# Fitting a nanobody to a strand, loop and helix on thioredoxin

This site asks for two kinds of chemistry at close quarters. Nonpolar side chains along the target's strands offer surface to bury, while a neighboring loop and helix present glutamates and backbone groups that need hydrogen-bond partners once water is pushed away. A binder has to serve both from one docking position.

The target is thioredoxin from Candidatus Parvarchaeota: MAENLDESTFHQTLKDTDLALVDFWAEWCMPCKMLEPVLAEVEKEMSGKLKFFRLNVDENPNIASEYGIEGIPTLIVFKQGKPLNAIVGFRPKAQLEKDINESIN

The starting design is this nanobody (VHH): QVQLQESGGGLVQAGGSLRLSCAASGIISNVFGMAWYRQTPGKQRERIAIIFRGGDTNYVDSVKGRFTISRDDAKNTMYLQMNSLIPEDTAVYYCNLFRIRSYGAEDFWGRGTQVTVSS

Predicted complex (target, then binder):
């Protein structure tokens, strides 16, 4: 499972990471729960290319606000702490892999 | 509703410069990013530059060092400064605004402006 980030770890962890994907989620979000098994499969196949993290938006509202996130699930791809792209809403595995690869090319 | 209008396109000689503008109207709060895309006939539209809410920028390799994206929040206008133009830069250039909302992503697109670089 992806490592959980919070306000104290978010920026430094992502700055120290070459390529990262962060799943912005909340407990009440049914599409986020549908995405969890899809992300687990994608992580198995792509962990050599990028690291996977999660951020709970209810517990960390300032981080979500920093990126203008008003809807979840949202996946943001980062390179060394800088955002590269966002993937909004549920995606089946094949589309998610395509969207991630296009973000990191 | 957000509306985007590009301007500044045209014909320019290789080695020359152009500055594209994208004026945004409507409510543009909580923007994740604004971007420039380009498209040549028969090819898919390609994002070449993006500026994010926090001011970070990203460019594709083919334009890095030659193109600069910027924005003027007071005017709700995004710019693309294009220097050292080459014929391969010939394309229709589109501006894009991307917003993350509770009901999904919102993309807004301009109608495009033609840039033609002659040798």
């Amino acid at each position: 499972m992806a490592e959980n980030l919070d306000e104290s770890t978010f920026h430094q962890t992502l700055k120290d990471t070459d390529l990262a994907l962060v799943d912005f989620w909340a407990e009440w979000c049914m599409p986020c729960k549908m995405l969890e098994p899809v992300l687990a499969e994608v992580e198995k196949e792509m962990s050599g290319k990028l690291k996977f993290f999660r951020l709970n938006v209810d517990e960390n509202p300032n981080i979500a606000s920093e990126y203008g996130i008003e809807g979840i699930p949202t996946l943001i791809v980062f390179k060394q702490g800088k955002p590269l792209n966002a993937i909004v809403g549920f995606r089946p595995k094949a589309q998610l892999e395509k969207d991630i690869n296009e973000s990191i090319n | 509703q957000v509306q985007l209008q590009e301007s500044g396109g045209g014909l320019v000689q290789a080695g020359g410069s152009l500055r594209l503008s994208c004026a945004a109207s409507g409510i543009i709060s909580n923007v994740f990013g604004m971007a420039w895309y380009r498209q040549t006939p028969g090819k898919q539209r390609e994002r070449i530059a993006i500026i994010f809410r926090g001011g970070d920028t990203n460019y594709v390799d083919s334009v890095k060092g030659r193109f600069t994206i910027s924005r003027d929040d007071a005017k709700n206008t995004m710019y693309l400064q294009m220097n050292s133009l080459i014929p391969e830069d010939t394309a229709v250039y589109y501006c894009n605004l991307f917003r993350i909302r509770s009901y999904g992503a919102e993309d807004f697109w301009g109608r495009g402006t033609q840039v033609t670089v002659s040798s």

Nothing here is measured, since the structures and the changes in binding both come from computation. Numbering runs sequentially along each chain and follows no antibody scheme. Every mutation is in the binder, and each trial is compared with the template, meaning the best design so far. A variant becomes the new template only if it improves on the old one.

## Trial 1: G104D

The binder's Gly104, in CDR3, only grazes the target's Val88. The G104D variant is predicted to associate less readily than the template. No reliable docking emerges, so its contacts are unknown. Aspartate may be a poor fit because it puts a charge beside a nonpolar side chain and restricts the backbone more than glycine does.

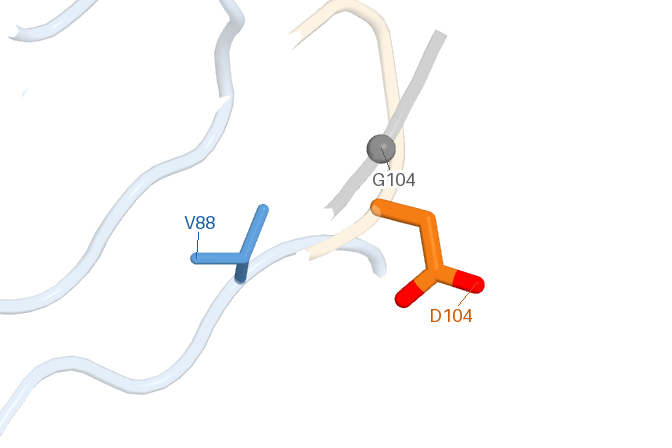
G104D near the target's Val88, with the old side chain in gray, the new one in orange and target residues in blue. In every panel, a dashed line is a polar contact in that particular model; the discussion ignores those that don't recur across predictions.

## Trial 2: F32V/F52L/S102N

In CDR1, Phe32 rests against the target's Tyr67, Ile76, Asn85 and Ala86. Phe52 in CDR2 covers the target's Pro83 and Leu84, and Ser102 in CDR3 makes a backbone-to-backbone hydrogen bond with its Glu70.

The variant's predicted grip loosens sharply, and its placement becomes uncertain. Replacing both rings with smaller side chains plausibly leaves gaps, but this trial cannot divide the blame among three mutations.

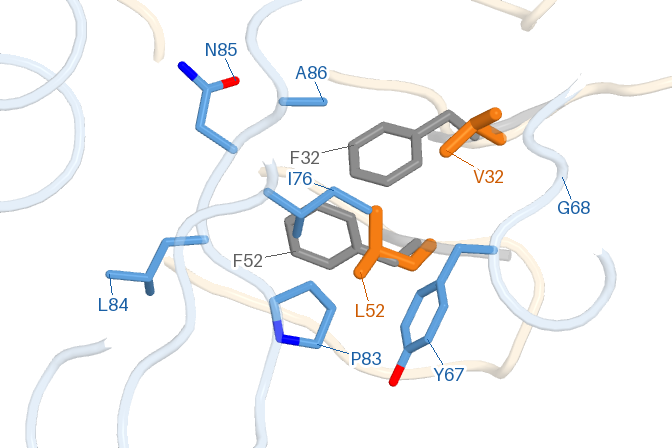
F32V and F52L laid onto the template's pose, near the target's Tyr67, Ile76, Pro83 and Leu84.

## Trial 3: N58Y

Asn58 in CDR2 makes only glancing contact with the target's Leu84. Should the binder carry N58Y, its affinity is expected to fall steeply. The complex has no dependable arrangement. Tyrosine could in principle cover a leucine, but its ring may be too large here; the original light contact does little to explain such a loss.

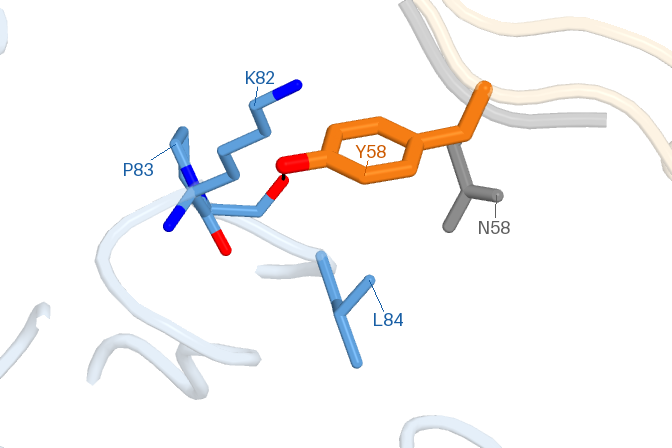
N58Y beside the target's Lys82, Pro83 and Leu84.

## Trial 4: F32L/F52Y/R101K

Phe32 sits on the target patch around Tyr67 and Ile76, Phe52 lies over the target's Pro83 and Leu84, and Arg101 in CDR3 forms a salt bridge with its Glu70.

The computed verdict on binding is strongly unfavorable, with no trustworthy bound structure. Each swap looks conservative, yet leucine lacks a flat ring, tyrosine adds a hydroxyl, and lysine keeps arginine's charge without its forked hydrogen-bonding group. Any of these could matter.

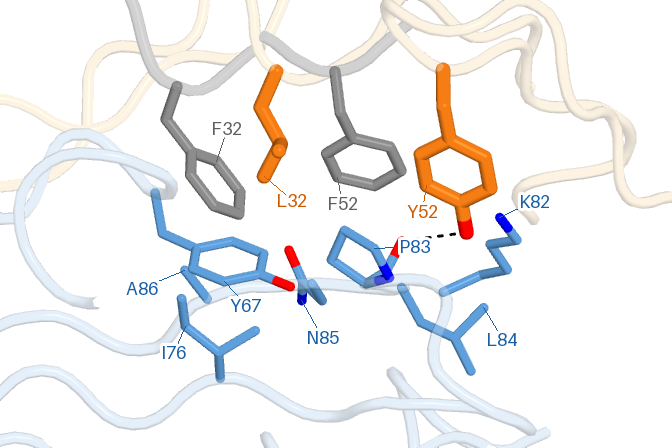
F32L and F52Y with the target's Tyr67, Ile76, Pro83, Leu84 and nearby residues.

## Trial 5: F52L

Here the only change is to Phe52, the ring against the target's Pro83 and Leu84. As modeled, F52L appears to impair binding severely, and the nanobody finds no clear resting place. Aromatic faces pair well with proline rings, so hydrophobicity alone is probably not enough. This mutation could by itself account for the loss in trial 2.

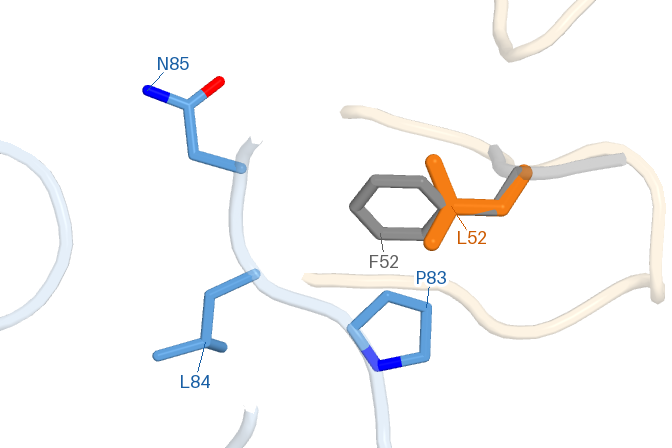
F52L laid onto the template's pose, next to the target's Pro83, Leu84 and Asn85.

## Trial 6: D56H

Asp56 in CDR2 leans against the target's Pro83. The D56H variant is predicted to associate far less readily than the template, and its docking is unresolved. Histidine is bulkier and removes a negative charge in the neighborhood of the target's Lys82. Either might hurt, although the template shows no salt bridge there.

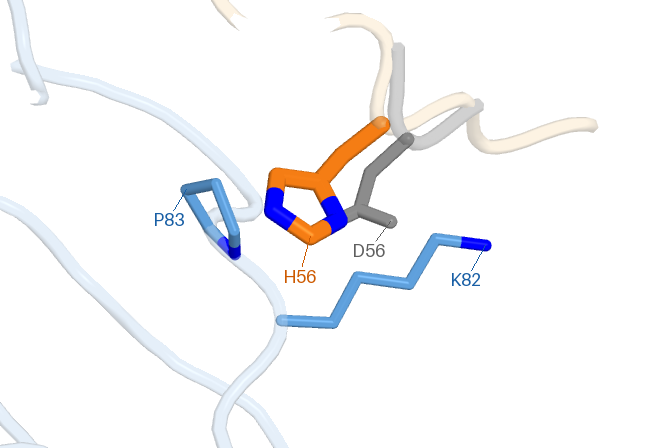
D56H alongside the target's Lys82 and Pro83.

## Trial 7: A105W

Ala105 in CDR3 sets its methyl group against the target's Val88. With A105W, the modeled grip loosens greatly and no convincing complex forms. The likely trouble is space: the binder's Phe98 and Ile100 already touch that valine, which may leave little room for an indole.

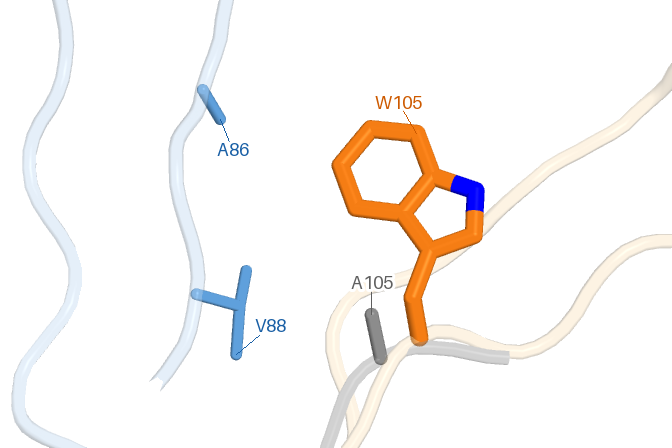
A105W near the target's Ala86 and Val88.

## Trial 8: N30H

Asn30 in CDR1 lies against the target's Glu70 and hydrogen-bonds to it. If the binder carries N30H, its predicted affinity drops a long way, and its orientation is left in doubt. Histidine can also donate a hydrogen bond, but its ring probably cannot place the donor where the compact amide does.

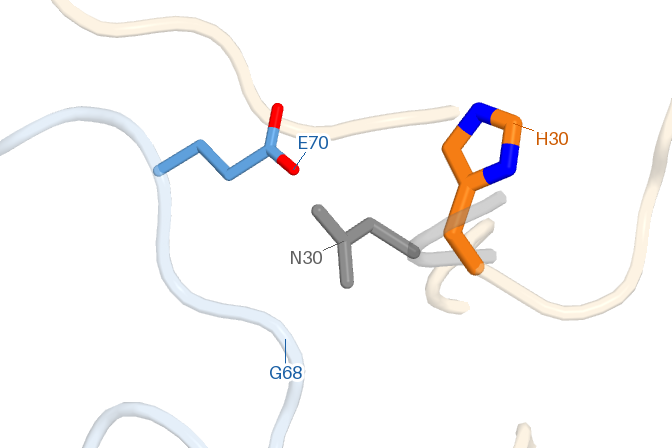
N30H by the target's Gly68 and Glu70.

## Trial 9: F52Y

This trial changes only Phe52, the binder's cover for the target's Pro83 and Leu84. For F52Y, the predicted effect on binding is highly unfavorable, and no stable placement emerges. The ring survives, so the added hydroxyl presumably crowds the site or is buried without a partner. Together with F52L, this suggests that both shape and polarity matter.

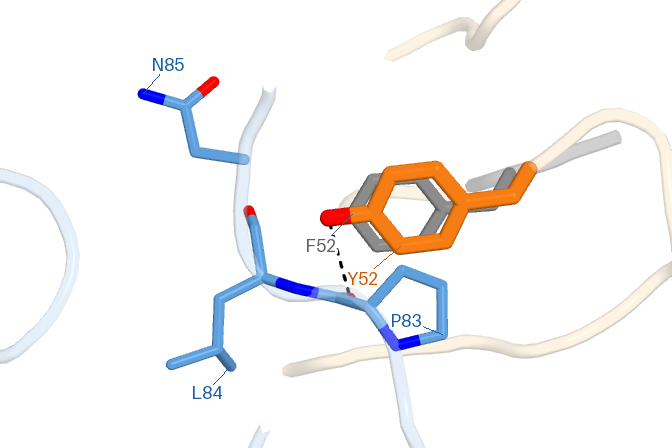
F52Y facing the target's Pro83, Leu84 and Asn85.

## Trial 10: F52Q/N58D/G104A

Phe52 contacts the target's Pro83 and Leu84, while Asn58 and Gly104 just brush its Leu84 and Val88, respectively. In the model, this combination appears to damage binding badly, leaving no credible docking. Putting a polar amide in place of Phe52 is the natural suspect, given the single mutations there, but none of these three is tested alone.

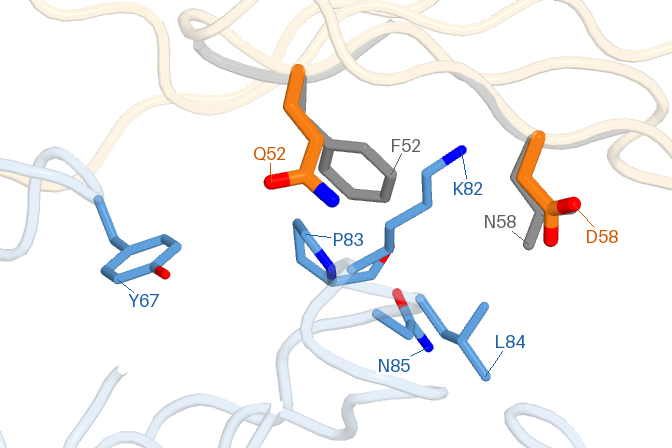
F52Q and N58D laid onto the template's pose, near the target's Lys82, Pro83, Leu84 and Asn85.

## Trial 11: F32M

Phe32 spans the target's Tyr67, Ile76, Asn85 and Ala86, linking the helix to the strands. The F32M variant is expected to associate much less readily than the template, and it cannot be placed with confidence. Methionine is nonpolar but narrow and flexible, so it probably cannot stand in for a broad, rigid ring. The losses with valine and leucine fit this reading, though both come with other mutations.

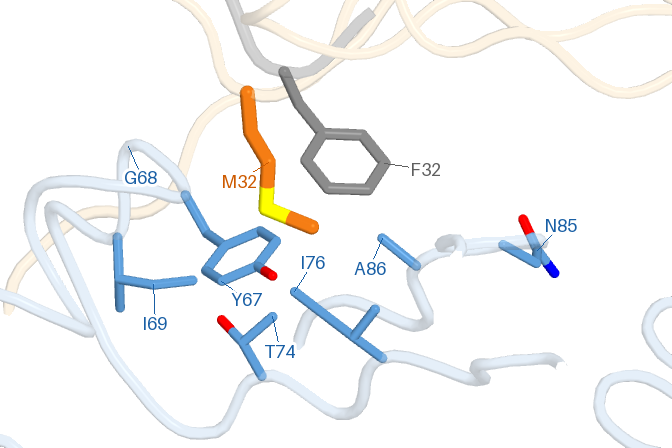
F32M among target residues including Tyr67, Ile76, Asn85 and Ala86.

## Trial 12: N30L/F52V/I100Y

Asn30 hydrogen-bonds to the target's Glu70, and Phe52 covers its Pro83 and Leu84. Ile100 in CDR3 nestles against the target's Ile69, Gly71 and Val88 and makes a backbone-to-backbone hydrogen bond with Glu70.

The computed grip slackens drastically, with no well-defined complex. The variant removes a side-chain donor, shrinks one hydrophobic contact and enlarges another, and their separate costs are unknown.

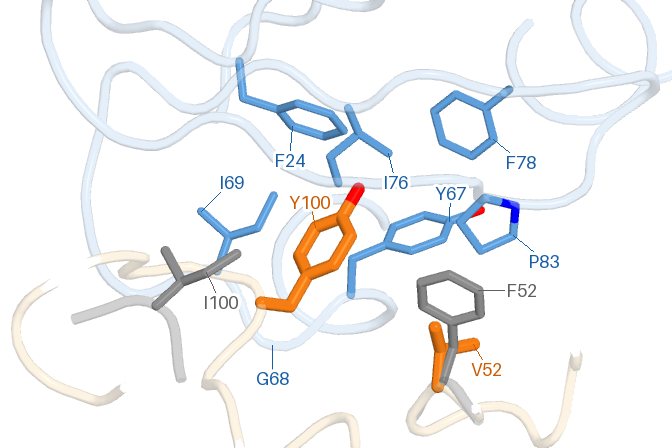
I100Y and F52V laid onto the template's pose, with target residues including Tyr67, Ile69, Ile76 and Pro83.

## Trial 13: R53Q

Arg53 in CDR2 hydrogen-bonds to the backbone of the target's Ser65 and lies along its Tyr67 and Gly68. Should the binder carry R53Q, its affinity is predicted to rise, and this variant becomes the template.

Gln53 keeps the bond to Ser65 but gives up the other contacts, so the contacts alone don't explain the gain. Perhaps a slimmer side chain makes the same bond with less crowding than arginine's guanidinium group.

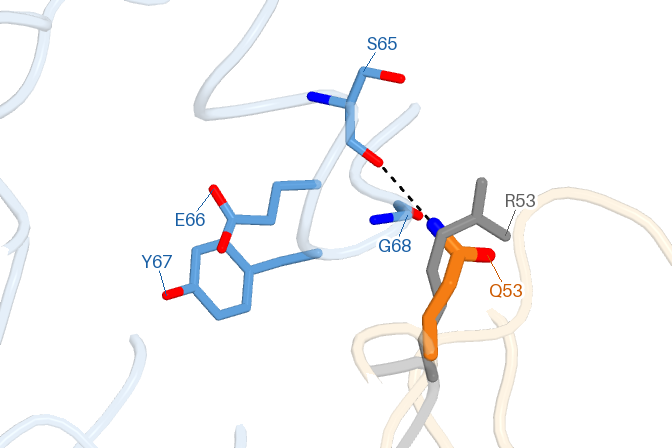
R53Q beside the target's Ser65, Glu66, Tyr67 and Gly68.

## Trial 14: G54N

Gly54 in CDR2 scarcely reaches the target's Glu66. Looking at G54N, the computed verdict is favorable, so it joins R53Q in the template.

Asn54 rests against Glu66 and hydrogen-bonds to it, and the binder's Gln53 now touches that glutamate too. The gain probably comes from giving an acidic residue a polar partner. Asparagine also tolerates many of the backbone shapes that glycine adopts in turns.

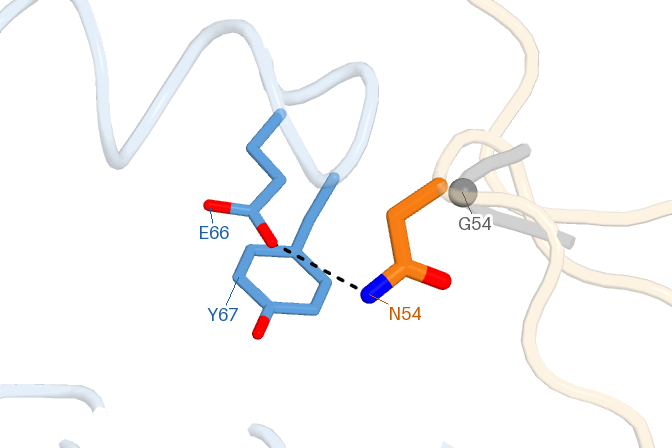
G54N next to the target's Glu66 and Tyr67.

## Trial 15: F52W

In the updated template, Phe52 still lies over the target's Pro83 and Leu84. Modeling F52W suggests that it greatly impairs binding, and the docking becomes indeterminate. Tryptophan keeps an aromatic face but is wider and carries a polar NH. With leucine and tyrosine also disfavored, the site seems closely matched to phenylalanine.

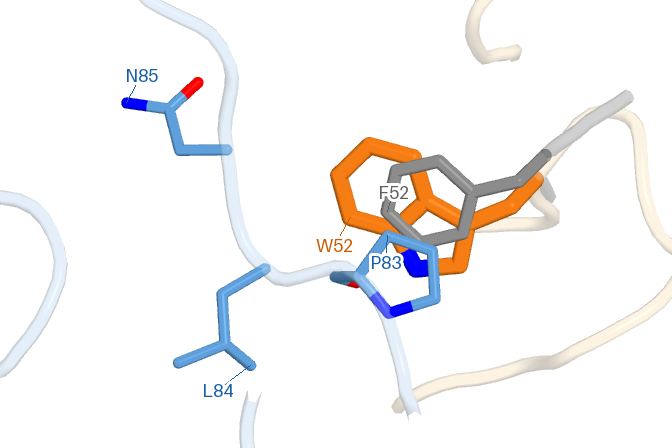
F52W with the target's Pro83, Leu84 and Asn85.

## Trial 16: S29T/Q53K/A105G

Ser29 in CDR1 has no persistent contact with the target. Gln53, in the current template, lies against the target's Glu66 and Tyr67, and Ala105 touches its Val88. The variant is predicted to associate more readily than the template, and all three mutations carry forward.

Lys53 hydrogen-bonds to the backbone of the target's Ser65 and runs along Tyr67. Thr29 still makes no steady contact, and Gly105 only skims Val88. Elsewhere, the binder's Phe32 picks up contact with the target's Tyr67, and Ile100 with its Thr74. Lysine may offer a slim donor suited to this acidic region, and glycine may let CDR3 settle closer, but no one mutation can be credited.

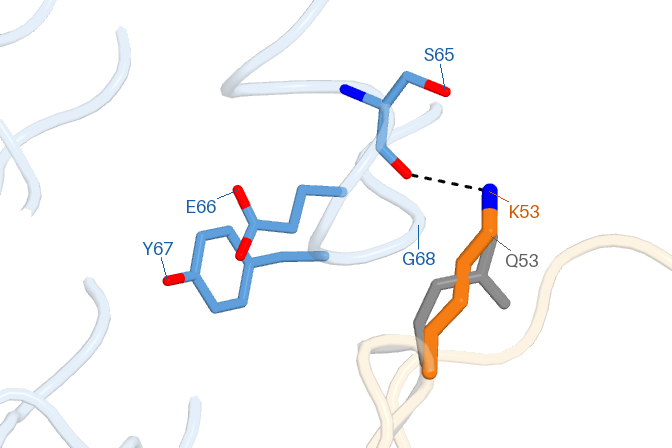
Q53K near the target's Ser65, Glu66, Tyr67 and Gly68.

## Trial 17: I100Q

Ile100 now sits among the target's Ile69, Thr74 and Val88, with its backbone bonded to that of Glu70. With I100Q, the predicted grip loosens dramatically.

The nanobody shifts on the target. Gln100 lies against the target's Glu70 and Gly71, hydrogen-bonding to their backbones and to Thr74. The binder's Phe32 leaves the target's Asn85 for Gly68 and Ile69, Phe52 loses Leu84, and Asn30 loses its bond to Glu70. The binder's Arg45 also comes close to the target's like-charged Lys98. The new hydrogen bonds apparently cannot repay the loss of a well-fitted nonpolar anchor.

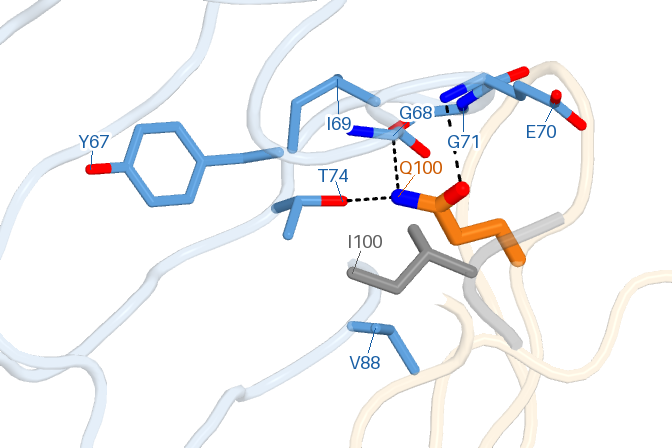
I100Q among the target's Ile69, Glu70, Gly71, Thr74 and Val88.

## Trial 18: I100L

This mutation swaps Ile100, the contact for the target's Ile69, Thr74 and Val88, for its isomer. If the binder carries I100L, its affinity is expected to fall sharply, and no reliable binding geometry appears. Size and hydrophobicity hardly change, which points to shape. Isoleucine branches at the beta carbon, unlike leucine, glutamine or tyrosine, and that may both fill the site and favor the extended backbone that pairs with the target's Glu70.

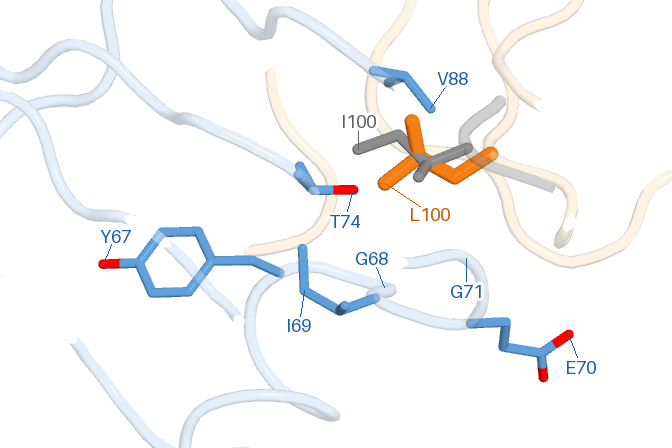
I100L with the target's Ile69, Glu70, Gly71, Thr74 and Val88.

## Trial 19: F52L/K53R/R101L

Phe52 covers the target's Pro83 and Leu84, Lys53 meets its Ser65 backbone and Tyr67, and Arg101 pairs with its Glu70. The modeled verdict on this combination is very unfavorable, with no assured placement. F52L is costly alone in trial 5 and may be enough to explain it. Restoring arginine at 53 and removing the salt bridge could add to the loss, but neither is isolated here.

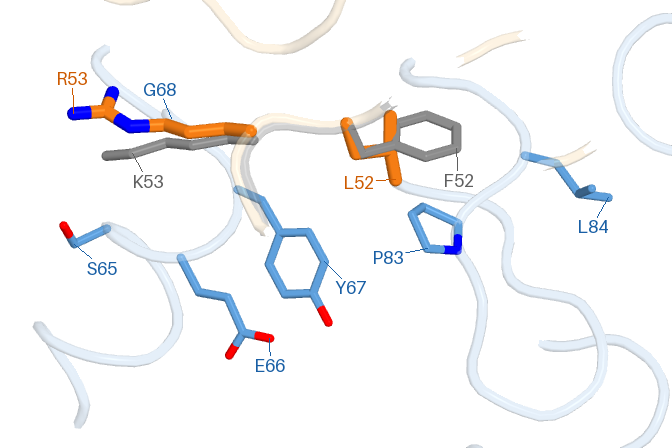
K53R and F52L laid onto the template's pose, near the target's Ser65, Tyr67, Pro83 and Leu84.

## What the predictions favor on this target

The best design is the one from trial 16, which differs from the start by S29T/R53K/G54N/A105G. It has a confidently modeled interface and is predicted to bind far better than the starting nanobody.

Its sequence is: QVQLQESGGGLVQAGGSLRLSCAASGIITNVFGMAWYRQTPGKQRERIAIIFKNGDTNYVDSVKGRFTISRDDAKNTMYLQMNSLIPEDTAVYYCNLFRIRSYGGEDFWGRGTQVTVSS

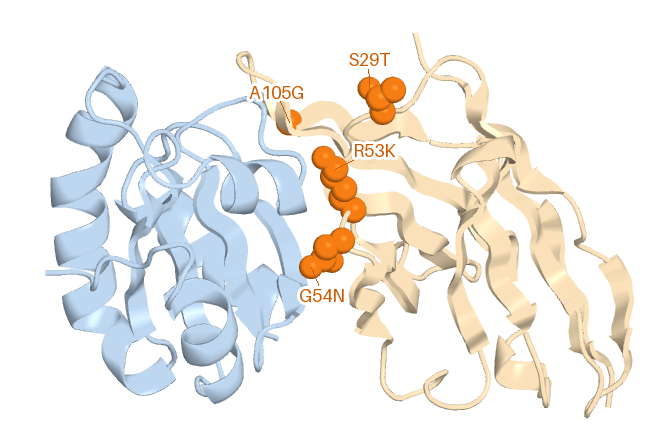
The final complex, with the target in pale blue, the binder in pale orange and the side chains that differ from the start as orange spheres.

The predictions favor closely fitted nonpolar anchors on the binder: Phe32 across the target's Tyr67, Ile76, Asn85 and Ala86, Phe52 over Pro83 and Leu84, and beta-branched Ile100 among Ile69, Thr74 and Val88. Even near relatives do poorly at these positions. The binder's Phe98 on the target's Val88 and its framework Arg47, bonded to the Leu84 backbone, also persist, though neither is tested.

The target's Glu70 is held by the binder's Asn30 amide, the Arg101 salt bridge and the backbones of Ile100 and Ser102, an arrangement worth preserving. The clearest room for predicted improvement lies at the target's helix, with a slim hydrogen-bond donor such as glutamine or lysine at binder position 53 and asparagine at 54 facing Glu66.

Elsewhere on the binder, the predictions favor keeping Asp56 and Asn58, with small residues at 104 and 105. They argue against adding rings at 30, 56, 58 or 105, placing aspartate at 104 beside the target's Val88, or trading a fitted hydrophobic contact for extra hydrogen bonds.